# A minibinder for a VapC family toxin

The starting design is a 73-residue helical minibinder that sits with its second and third helices against the target, a type II toxin-antitoxin system VapC family toxin from Plasticicumulans sp. All structures and binding outcomes here come from prediction, and none has been measured.

Target sequence: MIVVDAGALAAVLFLEAGYEPTLARIGEAPLCAPTLLPYELTNIRIVKERRQPSLAAALALQFDAFLRLDIDYVTPFQPEVAALARRYAVTAYDAAYLWLALTRSLPLVTIDSRLHTAWQQATAPHPS

Starting design: MKTDEELYKEFMKVAEEFKELMKDVPPTNIEVVTFEAYAEYIRRSFRENGEVDREILEKLIKIFRRLAEKRRQ

Structure prediction before any mutation:
Amino acid sequence: MIVVDAGALAAVLFLEAGYEPTLARIGEAPLCAPTLLPYELTNIRIVKERRQPSLAAALALQFDAFLRLDIDYVTPFQPEVAALARRYAVTAYDAAYLWLALTRSLPLVTIDSRLHTAWQQATAPHPS
Amino acid sequence: MKTDEELYKEFMKVAEEFKELMKDVPPTNIEVVTFEAYAEYIRRSFRENGEVDREILEKLIKIFRRLAEKRRQ
């Protein structure tokens, strides 16, 4: 099982340039995400439609495909999300993904460099 | 330079091979749902307009080749 963020999932579903490494990291693993994910993916679709209206029909089919994915959704615990956002200087939205990955000891698949850095810091050994 | 009809014939062959390759894979798999969504787009576009999007077809062929290589291992 892996935690996937909206950017990584969108890159694969919408076949964005450079999607291949992200798809390889996901593989056939079961997917896990915060309950925030569908809202973020909806927004990504709307932004893409505004930038290129001719893609609206294709994006609708890809979004229907997203709705068919078997994703294990988890409601984040907000006090711990807030603490993580503060500690690693990321948004609460990013911290929800970090929280889930840490709480369940799952790999995090993301293409966001700031979230990836926070994940590396949170999981790295820290000699004093 | 291939016509849209020639591209659609190529698409149909790839879609048939993909279906056979992935017959035992859950339909909720991310690679399956991604391929099927773009395949449906190609089918609709050809049926309605006689057109095949070359870039989308190339992406479907890439997905198929990657999966075929992966499943041999």
């Amino acid at each position: 099982m892996i935690v996937v963020d909206a950017g990584a999932l969108a890159a694969v579903l919408f076949l964005e340039a450079g999607y291949e490494p992200t798809l390889a990291r996901i593989g056939e693993a079961p997917l896990c995400a915060p309950t925030l994910l569908p809202y973020e993916l909806t927004n990504i679709r709307i932004v893409k439609e505004r930038r290129q209206p001719s893609l609206a029909a294709a994006l609708a089919l890809q979004f229907d495909a997203f709705l068919r994915l078997d994703i294990d959704y988890v409601t984040p615990f907000q006090p711990e999300v807030a603490a993580l956002a503060r500690r690693y200087a990321v948004t609460a939205y990013d911290a929800a993904y970090l929280w889930l990955a840490l709480t369940r000891s799952l790999p995090l698949v993301t293409i966001d460099s700031r979230l990836h850095t926070a994940w590396q810091q949170a999981t790295a050994p820290h000699p004093s | 330079m291939k016509t849209d009809e020639e591209l659609y014939k190529e698409f149909m062959k790839v879609a048939e091979e993909f279906k056979e390759l992935m017959k035992d894979v859950p339909p909720t798999n991310i690679e399956v749902v991604t391929f099927e969504a773009y395949a449906e787009y190609i089918r609709r576009s050809f049926r309605e307009n006689g057109e095949v999007d070359r870039e989308i077809l190339e992406k479907l062929i890439k997905i198929f080749r990657r999966l075929a290589e992966k499943r041999r291992q």

On binder helix 2, Ile30, Val33 and Thr34 cover a hydrophobic patch formed by target Val12, Leu13, Leu15, Ile26, Ala65 and Leu69. Further along, Tyr38 meets target Phe14, Leu15 and Gln62, while Glu40 and Tyr41 rest on target Leu61. From helix 3, Lys59 hydrogen-bonds to the backbone of target Leu15.

Each variant is built on the template, the best design so far, and compared with it. Residues belong to the binder unless marked as the target's.

## A37Q, Y38L, K62H and K70N

With A37Q, Y38L, K62H and K70N, computed binding goes down. In the template, Ala37 lies against target Gln62 and Tyr38 hydrogen-bonds to the backbone of target Phe14, while both lysines are peripheral. The variant cannot be placed reliably, so contacts do not reveal which substitution is responsible.

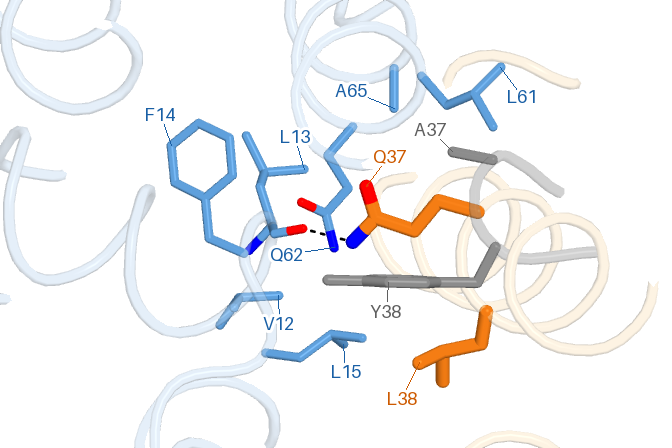
A37Q and Y38L, with old side chains in gray, new ones in orange, and target residues including Phe14, Leu15 and Gln62 in blue. Dashes in these pictures mark polar contacts in a single prediction; the text follows the consensus of the predictions, so the two can differ.

## I30G, Y38A, K59G and K62L

Together, I30G, Y38A, K59G and K62L are predicted to be very harmful. No dependable complex emerges. The side chains that reached target Val12, Phe14 and Leu15 are cut back at once, and the glycines may also loosen the helices.

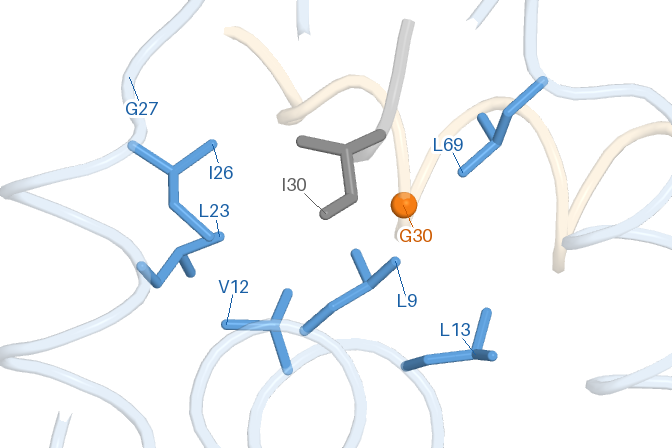
I30G beside target Val12, Ile26 and Leu69.

## I30L and E31V

Computed binding goes up with I30L and E31V, and both enter the template. Leu30 keeps the isoleucine's contacts with target Val12, Ile26 and Leu69 and also reaches target Leu9 and Leu13. Val31 only grazes target Leu23, where Glu31 had packed. Leucine's better fit to the patch is the likelier cause, though neither substitution is tested alone.

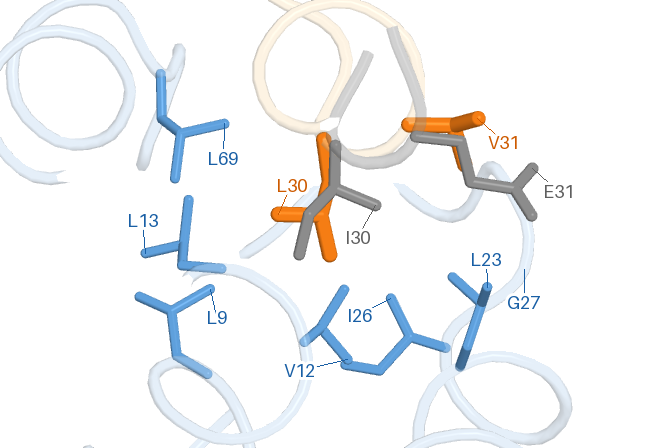
I30L and E31V among target Leu9, Val12, Leu13, Leu23 and Ile26.

## V33Y and T34W

The pair V33Y and T34W sends computed binding sharply down. Val33 had nestled against target Ala65 and Leu69, and Thr34 against target Leu13 and Leu15. The variant finds no convincing placement, perhaps because large rings cannot fit where the helix lies so close.

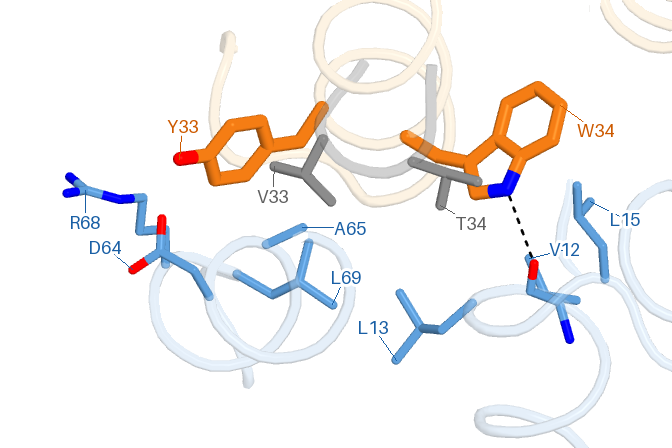
V33Y and T34W near target Leu13, Leu15, Ala65 and Leu69.

## T34S

T34S alone is predicted to be harmful. Serine gains a hydrogen bond to the backbone of target Val12 but gives up threonine's packing on target Leu13 and Leu15. Leu30 also loses target Leu13, and Tyr38 its hydrogen bond to target Gln62. Threonine's methyl group seems worth more here than the new polar contact.

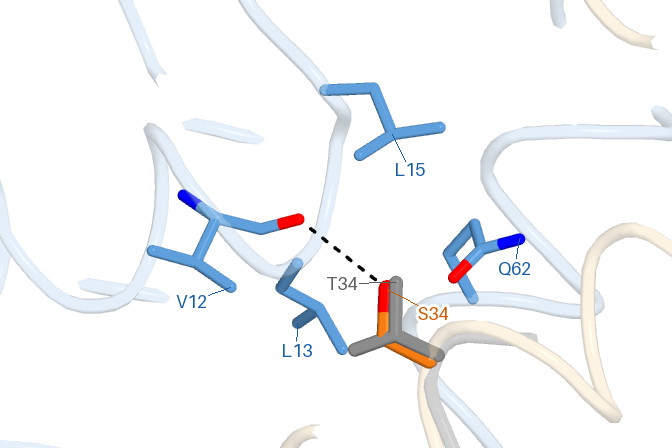
T34S beside target Val12, Leu13 and Leu15.

## V33F

With V33F, computed binding goes down steeply. A ring replaces the valine that sat on target Ala65 and Leu69, and the binding mode becomes uncertain. Crowding is the probable reason, and it would also fit the earlier variant carrying Tyr33.

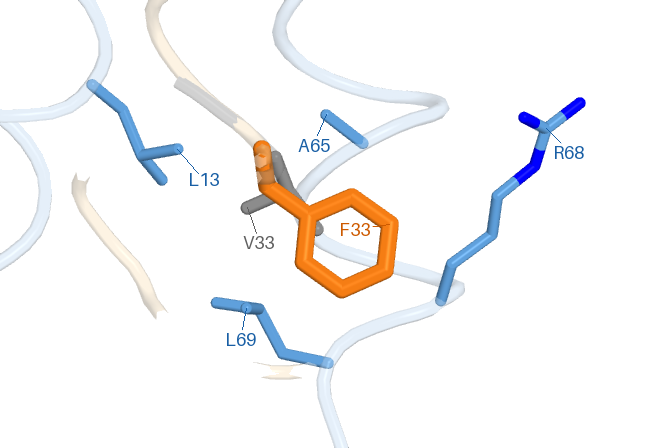
V33F facing target Ala65, Arg68 and Leu69.

## L30V, A37K, K59R and L67Y

The combination of L30V, A37K, K59R and L67Y is predicted to be strongly harmful. Without a trustworthy complex, the cause is open. Valine may be too short to reach target Leu9 and Leu13 as Leu30 does, and lysine may crowd target Leu61, Gln62 and Ala65, which Ala37 just brushes.

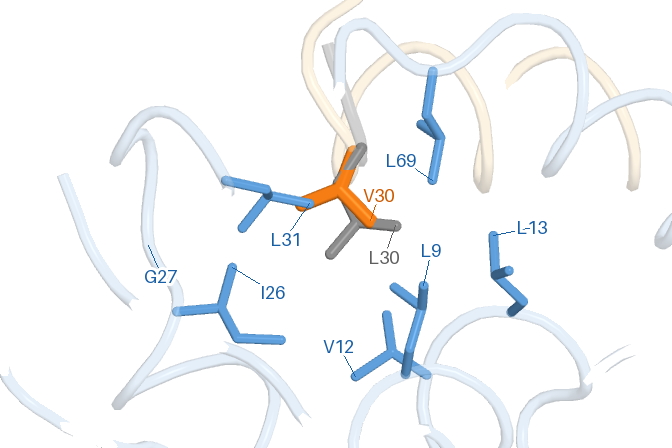
L30V among target Leu9, Val12, Leu13, Ile26 and Leu69.

## E40M and K59L

Computed binding goes down with E40M and K59L. Met40 lies on target Leu61 as the glutamate did. Leu59 still touches target Leu15, but its side chain cannot hydrogen-bond to that residue's backbone, and Tyr38 loses its bond to target Gln62. These polar losses plausibly explain the drop.

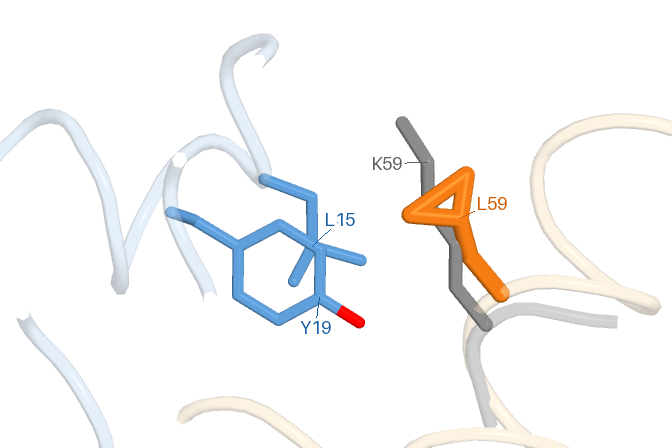
K59L next to target Leu15 and Tyr19.

## L30F, E40M, R44L and R71V

A variant carrying L30F, E40M, R44L and R71V is predicted to be harmful. Phe30 picks up target Leu23 and Leu31 but leaves target Leu13. Met40 and Leu44 only skim target Leu61, and Val71 cannot keep Arg71's salt bridge with target Glu28. Tyr38 also trades hydrogen bonds to target Phe14 and Gln62 for one to target Val12, hinting that helix 2 has shifted.

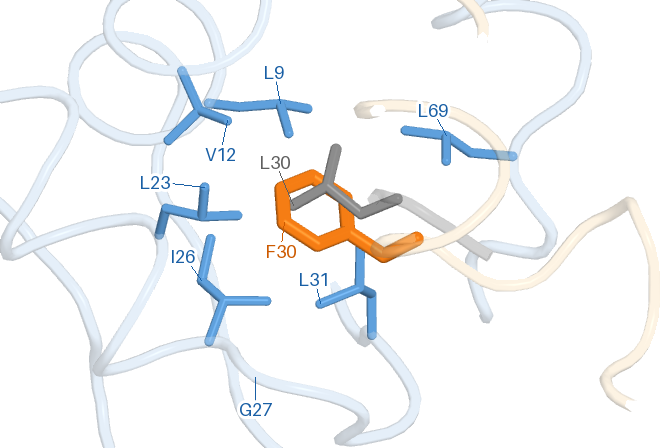
L30F surrounded by target Leu9, Leu23, Ile26 and Leu31.

## Y38N

With Y38N, computed binding goes up by a large margin, and this variant becomes the template. Asn38 drops tyrosine's hydrogen bonds to the backbone of target Phe14 and Leu15, yet still touches target Leu15 and hydrogen-bonds to target Gln62. Elsewhere, Asn29 gains packing and a hydrogen bond with target Glu28, and Thr34 exchanges target Leu13 for Val12. The smaller side chain may let the whole helix seat better.

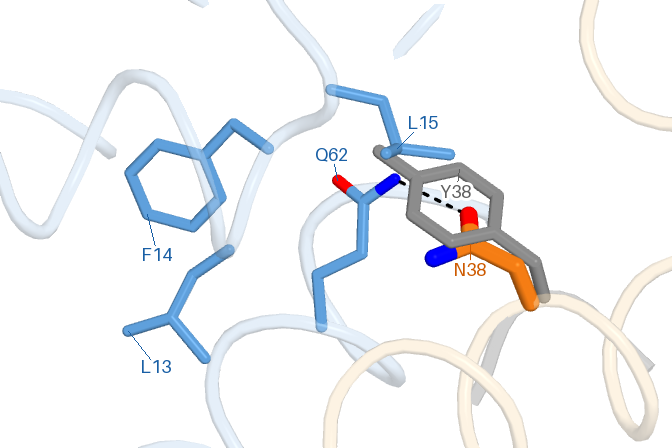
Y38N beside target Phe14, Leu15 and Gln62.

## N49T and K62R

N49T with K62R is predicted to be harmless but no help, so the template stays. Position 49 has no lasting contact with the target either way, and Arg62 preserves lysine's salt bridge to target Glu20. Thr34 loses touch with target Leu15 at no evident cost.

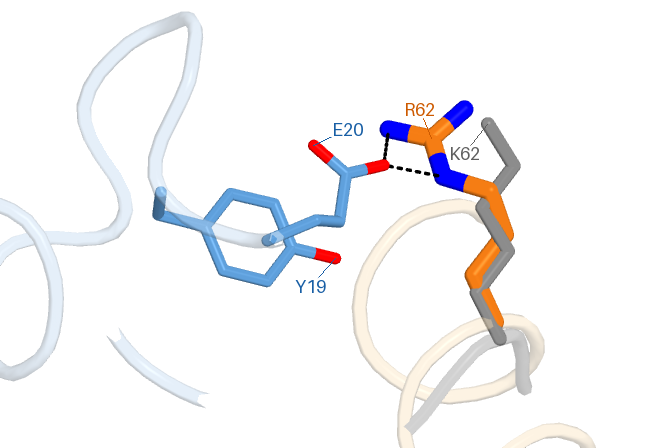
K62R near target Tyr19 and Glu20.

## L30F, K62W, I63L and R66Y

Under L30F, K62W, I63L and R66Y, computed binding goes down. Phe30 adds target Leu31, Trp62 spreads over target Tyr19, Glu20 and Leu23, and Tyr66 settles on target Ala24. However, the salt bridge to target Glu20 disappears, and Leu63 lacks isoleucine's contact with target Tyr19. The extra aromatic packing apparently fails to repay those losses, or is itself too bulky.

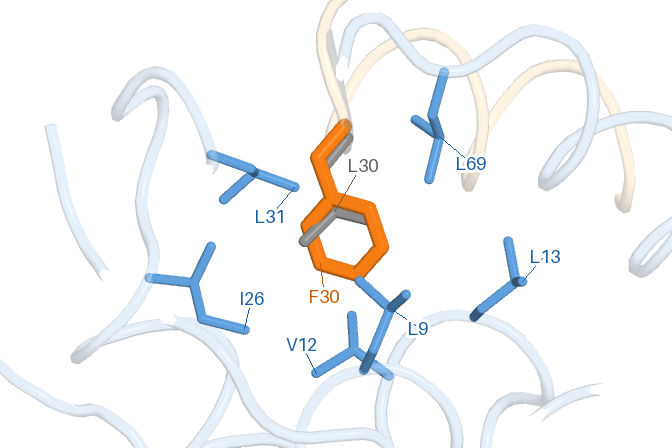
L30F amid target Leu9, Leu13, Leu31 and Leu69.

## M22F, V25I, Y41F and R71K

The set M22F, V25I, Y41F and R71K is predicted to be harmful. The substituted residues' own contacts do not explain this: Phe41 still covers target Ala57, Ala58 and Leu61, Lys71 still pairs with target Glu28, and positions 22 and 25 remain marginal. The cost may be indirect, since Asn29 loses its packing on target Glu28 and Thr34 parts from target Leu15.

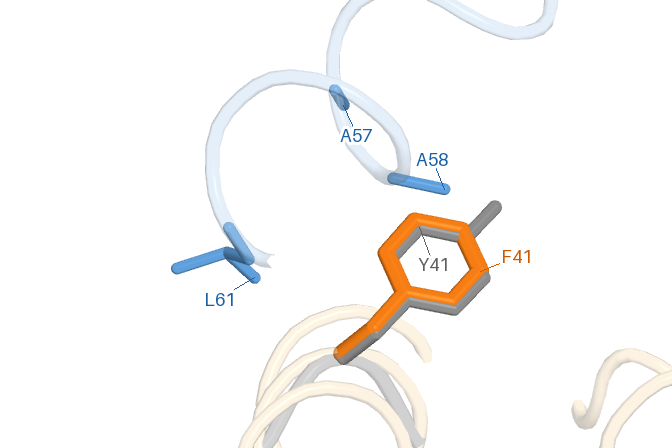
Y41F against target Ala57, Ala58 and Leu61.

## K62R

On its own, K62R leaves computed binding about level and is not kept. Either positive side chain forms the salt bridge with target Glu20.

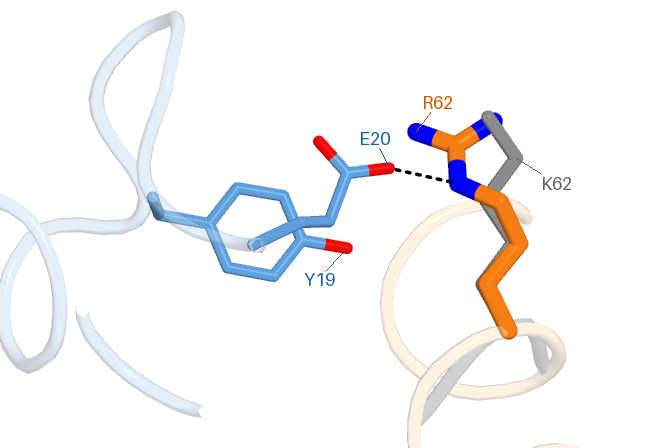
K62R alongside target Tyr19 and Glu20.

## V33I, K59V, I63V and R66H

With V33I, K59V, I63V and R66H, computed binding goes far down. Ile33 extends from target Ala65 to Arg68 and Leu69, and Val63 keeps its predecessor's partners, but His66 makes no stable contact and Asn29 no longer packs against target Glu28. Val59 loses the hydrogen bond to the backbone of target Leu15, as Leu59 did. That loss probably contributes, though it may not explain so large a fall.

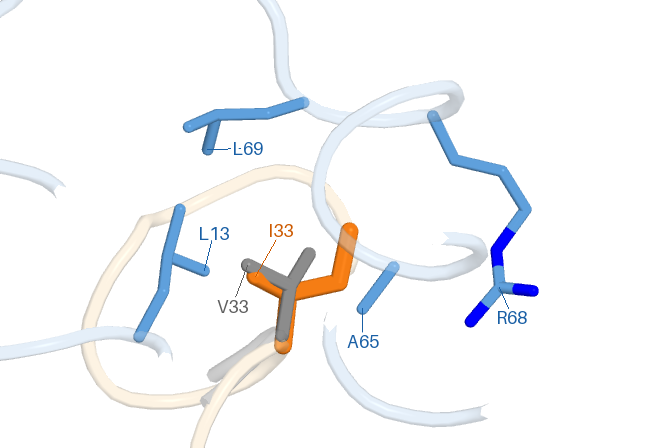
V33I opposite target Ala65, Arg68 and Leu69.

## M22L, V33L, K62R and R66L

M22L, V33L, K62R and R66L are together predicted to be helpful, and all are carried forward. Leu33 reaches beyond target Ala65 to Arg68 and Leu69. Leu66 lies on target Leu23 and Ala24, where arginine only brushed the latter. Leu30 gains target Leu31, and Lys70 hydrogen-bonds to the backbone of target Ala24. Leu22 stays marginal, and Arg62 now touches target Glu20 without a salt bridge, so Leu33 and Leu66 are the likeliest contributors, although neither is isolated.

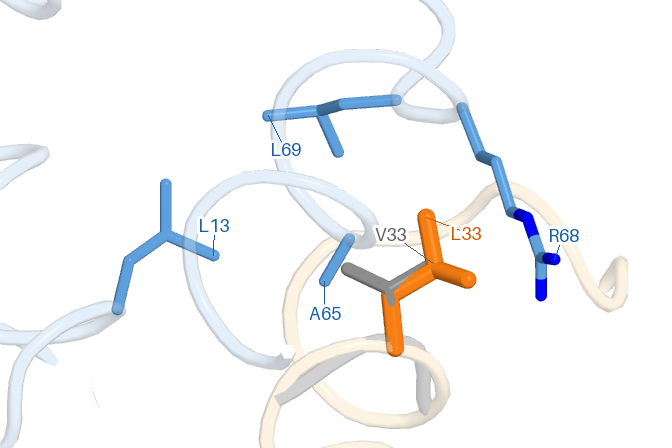
V33L beside target Ala65, Arg68 and Leu69.

## The design with M22L, I30L, E31V, V33L, Y38N, K62R and R66L

This last template is the best design overall. Its modelled interface is confident, and its computed binding is far above that of the start.

Final design: MKTDEELYKEFMKVAEEFKELLKDVPPTNLVVLTFEANAEYIRRSFRENGEVDREILEKLIRIFRLLAEKRRQ

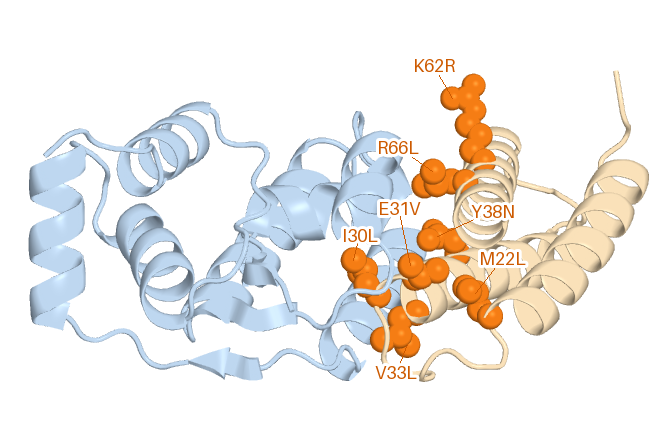
The whole final complex, with the target in pale blue, the binder in pale orange and side chains that differ from the start as orange spheres.

## What the predictions favor

The predictions favor medium-sized aliphatic side chains on the target's hydrophobic patch. Leu30 is the centre, with Leu33 over target Ala65 and Leu69, and threonine preferred to serine at position 34. Position 38 does much better with a compact asparagine, bonded to target Gln62, than with tyrosine. Glu40 and Tyr41 cover target Leu61.

On helix 3, the favored design keeps Lys59 for its hydrogen bond to the backbone of target Leu15, and places Ile63 and Leu66 on target Leu23. Positive side chains at positions 62 and 71 face target Glu20 and Glu28.

The clearest thing to avoid is an aromatic ring at position 33. Computed binding also goes down in every variant that replaces Lys59 or puts glycine, valine or phenylalanine at position 30, though those substitutions always come with others.